The binder covered a set of strands and adjoining loops where aromatic side chains lay among lysines and arginines. This surface belonged to the target, an Arm DNA-binding domain-containing protein from Mucilaginibacter.

Target sequence: MIEKSFGYFFFLKQTKNKCDDVRFIYLKITVNGKSNEISTKRKCEPSKWDARSGRVNGSNVATKELNRFLNVFAMQVYQAKRWLMENKKEVSAQALKEVMTGNYGKPRIIS

Starting minibinder, 69 residues: SDDMDAVNYAIQAAILQNNFSPEAKEELQKVKSKKEAEEVVKKYGGEEALKQFEAFIAEYLASADEDDQ

All structures and outcomes here were computed, with modelled interfaces standing in for measurement. Each mutant was compared with the parent sequence, the best design up to that point.

Carrying D5G+Y60W, the binder was predicted to be much weaker than the parent sequence. Glycine removed helix 1's salt bridge to target R23, while tryptophan in helix 4 kept the tyrosine's contacts with target L12 and Q14. The lost charge or glycine's poor helix propensity may have mattered, but neither replacement was tested alone.

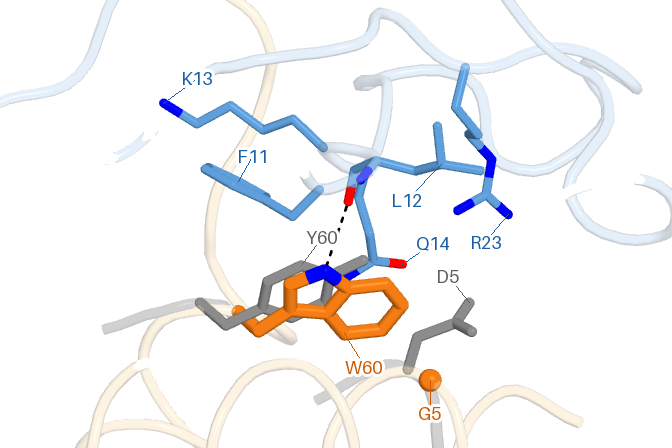
Y60W and D5G near target L12, Q14 and R23, with old side chains gray, new ones orange and target residues blue. Here and below, any dashes link polar atoms that lie close in one sampled model; some don't hold up in repeat predictions, and the text doesn't count them.

Introduced into the binder's C-terminal tail, D67E was a neutral change for predicted binding. The aspartate's salt bridge to target K13 disappeared and glutamate found no lasting partner, suggesting that this pairing contributed little.

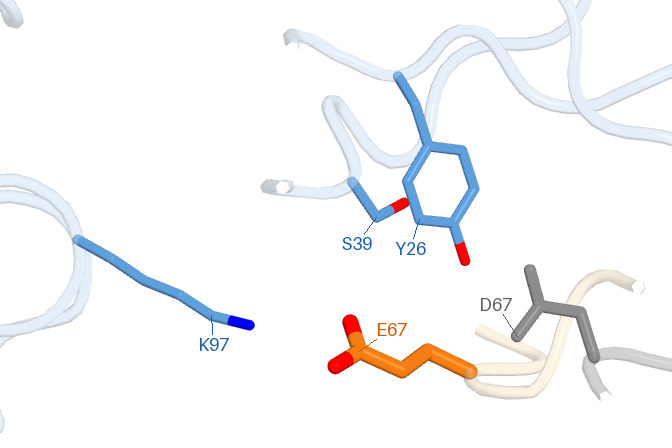
D67E with target Y26, S39 and K97, the old binder overlaid on the new pose.

S63Y+D67Q appeared detrimental to modelled binding. The tyrosine only grazed target Q14, glutamine lost the pairing with target K13, and binder Y60 lost its hydrogen bond to the target L12 backbone. Since D67E had shed the same salt bridge harmlessly, the cost perhaps lay in disturbing Y60 or reducing the tail's negative charge.

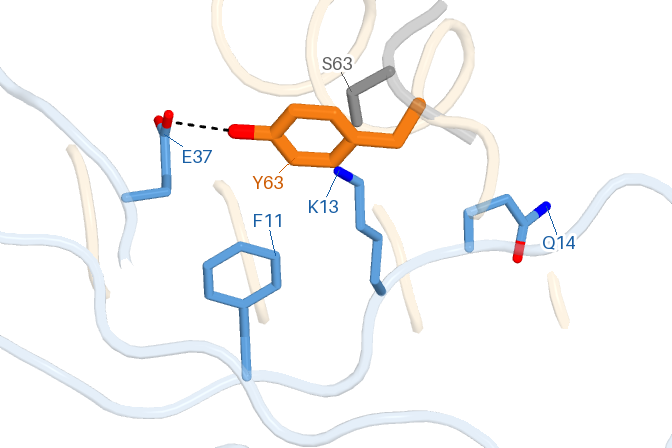
S63Y with target F11, K13, Q14 and E37.

E59W gave what was likely a far poorer binder than the parent sequence. In helix 4, tryptophan leaned against target E37, removing a like-charge encounter but also the salt bridge to target K28. Binder Y9 left K28 too, and its new hydrogen bonds elsewhere apparently did not compensate.

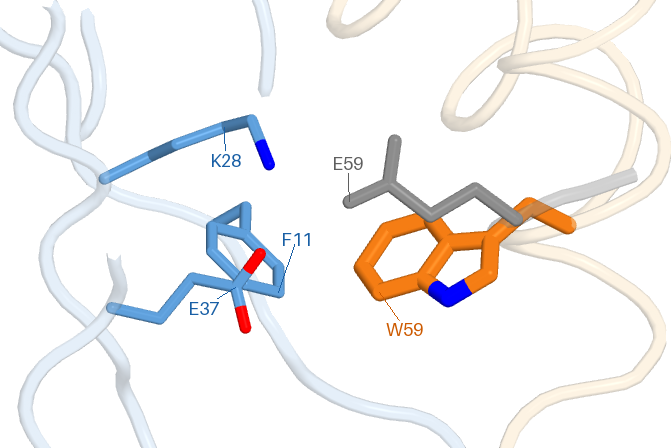
E59W with target F11, K28 and E37.

With Y9E+D68N, predicted affinity fell sharply, and the binder could not be placed reliably. Binder Y9 in helix 1 had rested against target F9, F11 and K28 and hydrogen-bonded to that lysine, whereas binder D68 had only brushed target T15. Losing the ring was the likelier cause, though it was not isolated.

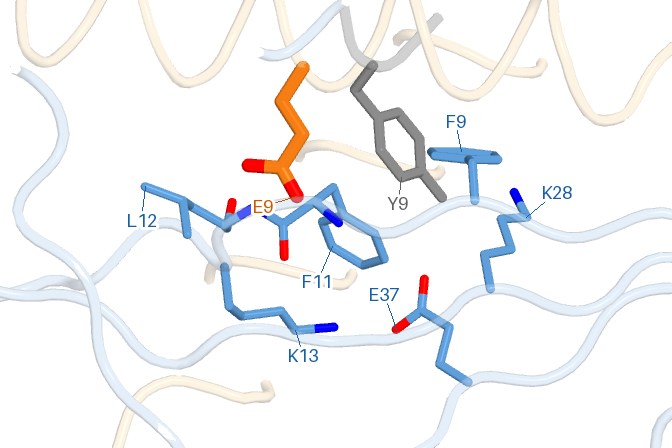
Y9E with target F9, F11 and K28, the mutant overlaid on the earlier pose.

When introduced into helix 1, N8Y had no clear effect on predicted binding. Tyrosine kept the contact with target A51 and added packing and a hydrogen bond to target R52, so the contacts did not explain the flat result.

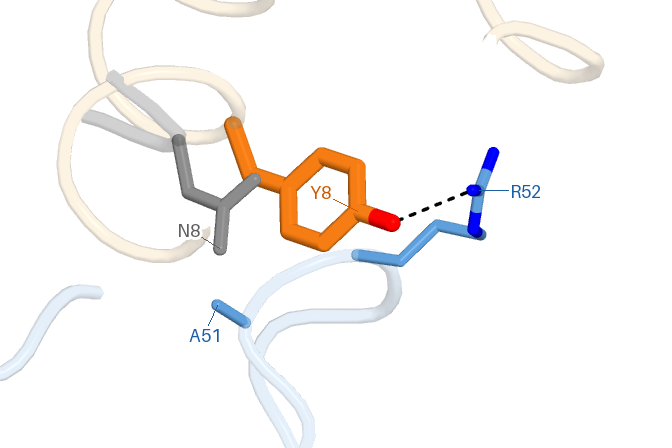
N8Y with target A51 and R52.

Carrying Y9F+L16E, the binder was predicted to be weaker than its parent. Phenylalanine preserved the packing at binder position 9 but lacked the hydroxyl that bonded to target K28. Further along helix 1, glutamate lost leucine's contacts with target Y8 and T30 and put a charge beside target F9. Either could have been costly.

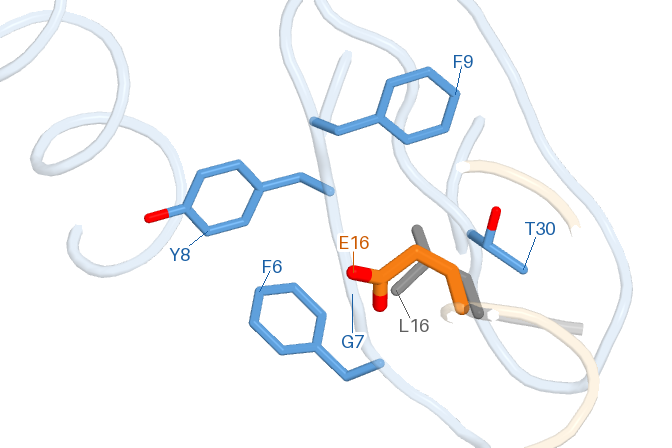
L16E with target G7, Y8, F9 and T30.

N8L+D67Q was a large setback for predicted binding. The binder adopted another pose, with leucine away from target A51 and glutamine exchanging the salt bridge to target K13 for glancing contact with target L12 and R23. The rearrangement could not be assigned to either replacement.

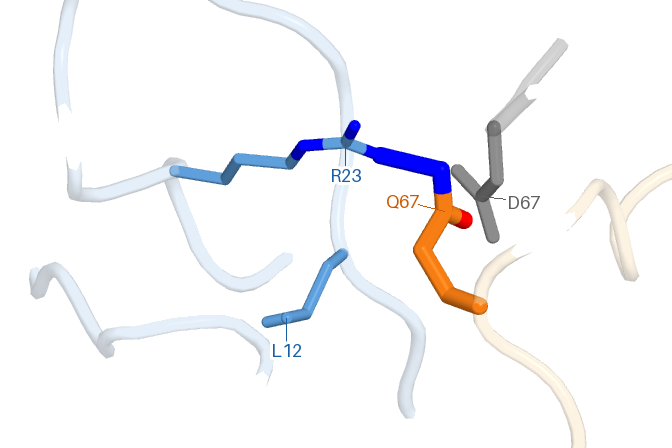
D67Q with target L12 and R23, the old binder overlaid on the new pose.

D68E appeared inconsequential for modelled binding. This tail aspartate had only skimmed target T15, and glutamate kept the charge without settling against the target, so little seemed to be at stake.

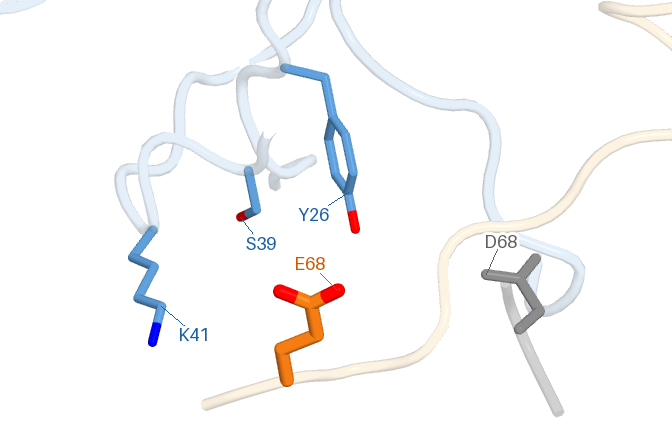
D68E with target Y26, S39 and K41, the old binder overlaid on the new pose.

A13S+L16N gave what was likely a better binder, and it became the parent sequence. In helix 1, serine traded alanine's contact with target F9 for a hydrogen bond to target K28. Asparagine retained target G7 and T30 while releasing target Y8 and F9, and binder Y60 gained contact with target F11. Another polar partner for the lysine plausibly helped, though the replacements were not separated.

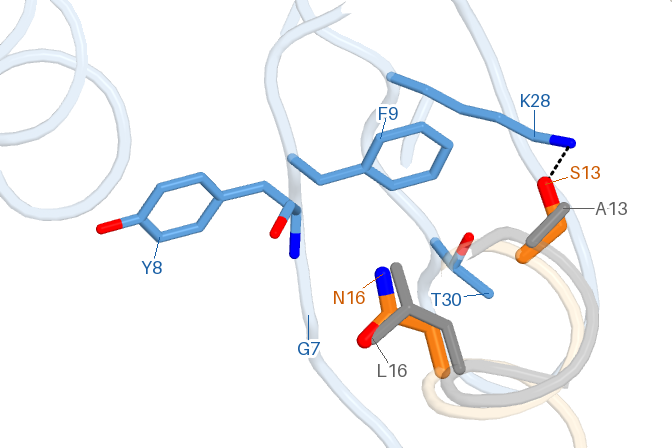
L16N and A13S with target G7, F9, K28 and T30.

With S13E+D65A+D67E, predicted affinity held steady. Binder E13 hydrogen-bonded to target S35 instead of K28. In the tail, alanine settled against target K13, F24 and Y26 and made a backbone hydrogen bond with target Q14, while glutamate reached target F24. Gains and losses may have cancelled, and the parent was retained.

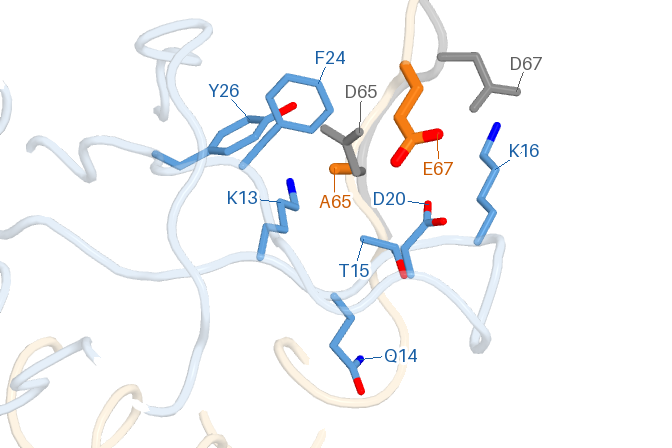
D65A and D67E with target K13, Q14, F24 and Y26.

When introduced together, Q17T+L61Y+A64E improved predicted binding and were carried forward. Threonine in helix 1 gave up a hydrogen bond to the target G33 backbone, and tyrosine in helix 4 lost one to target Q14. In the tail, however, glutamate lay against target K16, binder S63 bonded to target K13, and binder D65 met target K13 and Y26. A better-seated, more acidic tail may have outweighed the losses.

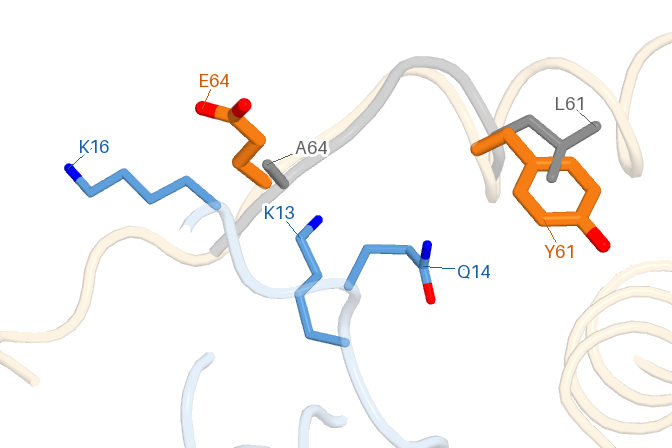
A64E and L61Y with target K13, Q14 and K16.

Carrying E64K+D67R, the binder was predicted to be far weaker, and no dependable pose emerged. In the parent, binder E64 had adjoined target K16, while binder D67 now lay against target F24 and Y26, hydrogen-bonded to Y26 and S39, and formed a salt bridge with K41. Reversing both charges probably made this lysine-rich surface repel the tail.

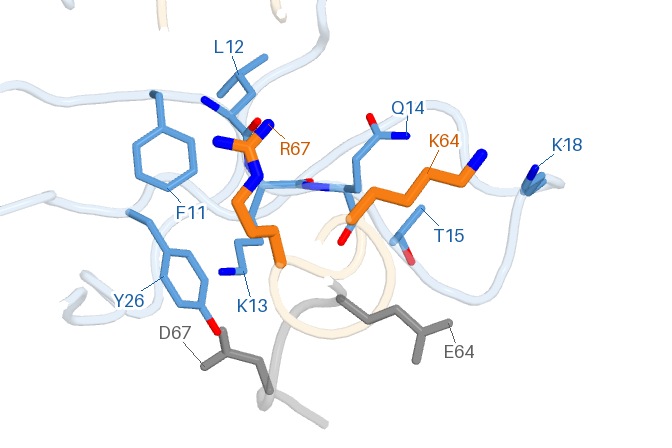
D67R and E64K with target K13, K18 and Y26, the mutant overlaid on the earlier pose.

Restoring both original alanines, S13A+E64A was a large setback for predicted binding. Binder position 13 returned to target F9 and lost its hydrogen bond to target K28. Binder A64 still touched target K16, but without a charge, and binder S63 and D65 let go of target K13. The shares of the lost hydroxyl and carboxylate remained unresolved.

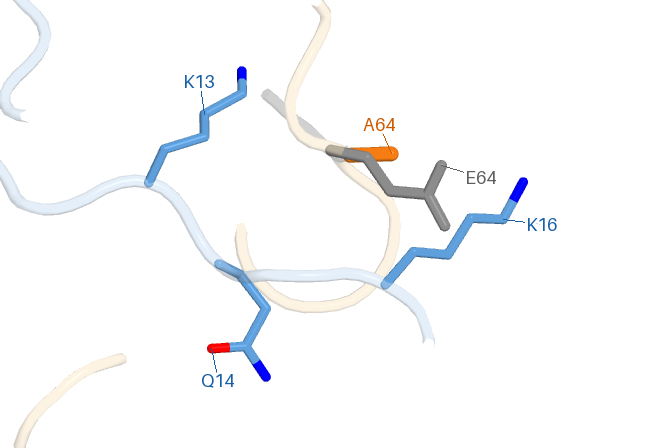
E64A with target K13, Q14 and K16.

Y60Q+Y61N appeared detrimental to modelled binding. Binder Y60 had hydrogen-bonded to target Q14 and R23, whereas glutamine turned to target F11 and the L12 backbone. Binder position 61 only grazed target Q14 before and after, pointing to position 60 as the likelier source of the loss.

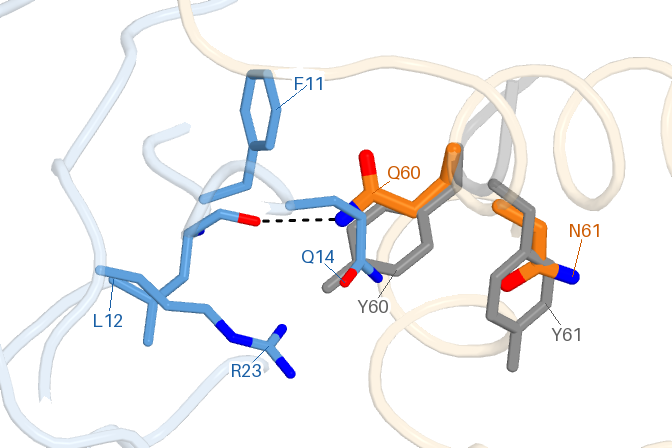
Y60Q and Y61N with target F11, L12, Q14 and R23.

K25L+E59L gave what was likely a much poorer binder. Position 25 in helix 2 had no lasting target contact in either form. Binder L59 could not make the salt bridge to target K28 and lay by target T30 and G33 in an altered pose. Like E59W, this suggested that a hydrophobic residue could not stand in for the acid.

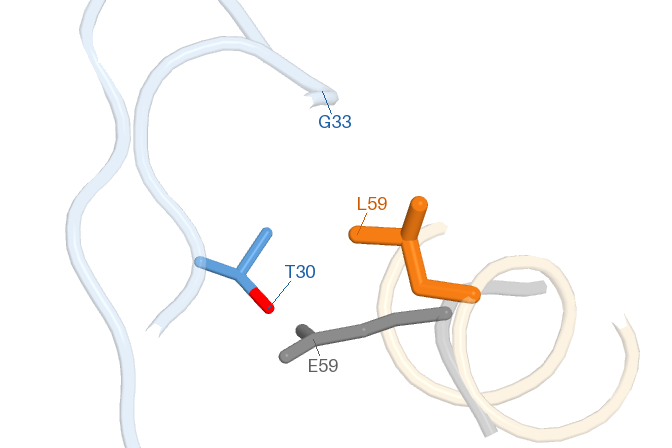
E59L with target T30 and G33, the old binder overlaid on the new pose.

With E64R alone, predicted affinity fell. Arginine left target K16, binder S63 lost its hydrogen bond to target K13, and binder D67 slipped from target Y26 and S39. One charge reversal thus seemed to loosen the tail, consistent with the other mutants that removed binder E64.

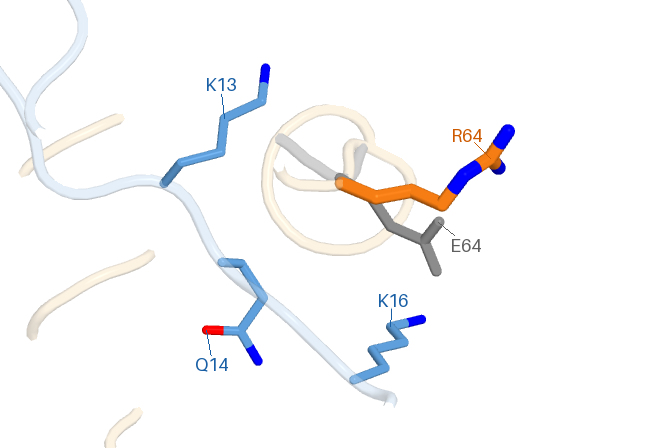
E64R with target K13, Q14 and K16.

When introduced together, N8L+N19D+Y60D greatly impaired predicted binding and changed the pose. In the parent, binder N8 touched target A51 and R52 and hydrogen-bonded to the arginine; leucine kept only the packing with R52. Binder D19, in a loop, found no steady partner, and binder D60 lost the tyrosine's bonds to target Q14 and R23. No single cause could be identified.

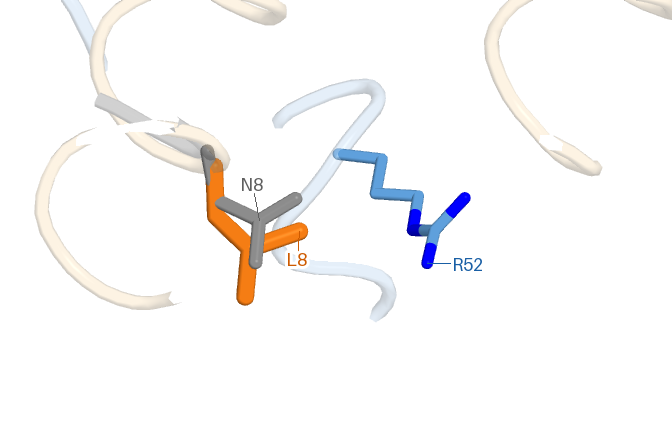
N8L with target R52, the old binder overlaid on the new pose.

Carrying N8F, the binder was predicted to be stronger than the parent sequence, and the replacement was kept. Phenylalanine lay against target A51 and R52, giving up asparagine's hydrogen bond. A flat ring can pack well along arginine, but N8Y had reached the same residues without benefit. The missing hydroxyl or the different parent may have made the difference; the contacts did not settle it.

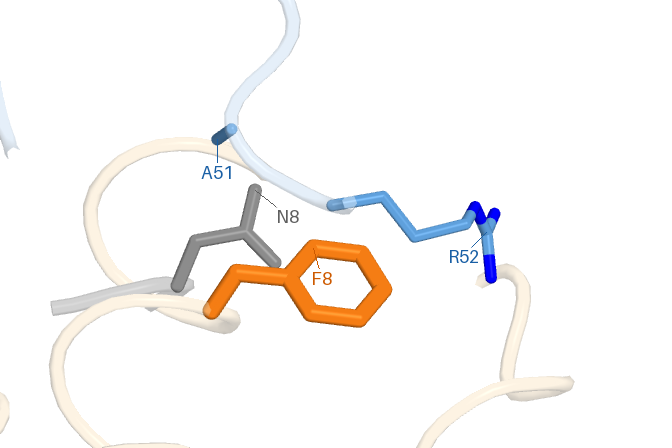
N8F with target A51 and R52.

The best design overall combined N8F+A13S+L16N+Q17T+L61Y+A64E. It had a confidently modelled interface and was predicted to bind far better than the start.

Final sequence: SDDMDAVFYAIQSAINTNNFSPEAKEELQKVKSKKEAEEVVKKYGGEEALKQFEAFIAEYYASEDEDDQ

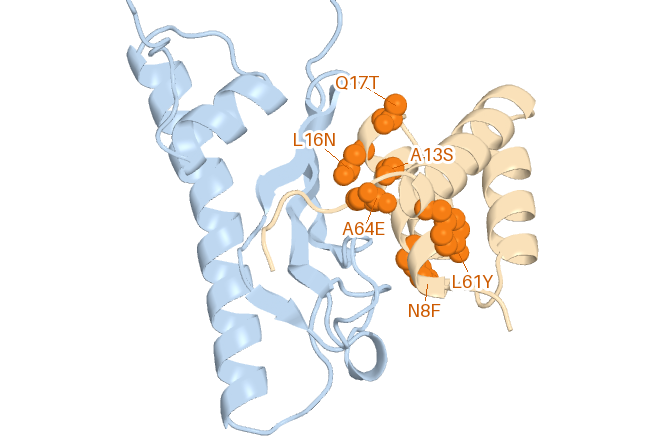
The final complex, with the target pale blue, the binder pale orange and side chains differing from the start as orange spheres.

On this target, the predictions favored aromatic packing supported by polar and acidic partners for the basic residues. In the binder, that meant phenylalanine at position 8 against target A51 and R52, tyrosine at 9 over target F9 and F11, and tyrosine at 60 reaching target Q14 and R23. Target K28 was best served by binder Y9, S13 and E59 together, with the serine favored as a pair with a neutral asparagine at 16. The tail fared best when acidic, with binder E64 beside target K16 and binder D67 near target K41. The predictions argued against positive charge in that tail and hydrophobic residues at binder position 59, and, from combined replacements only, against leucine at 8 or giving up either tyrosine at 9 or 60.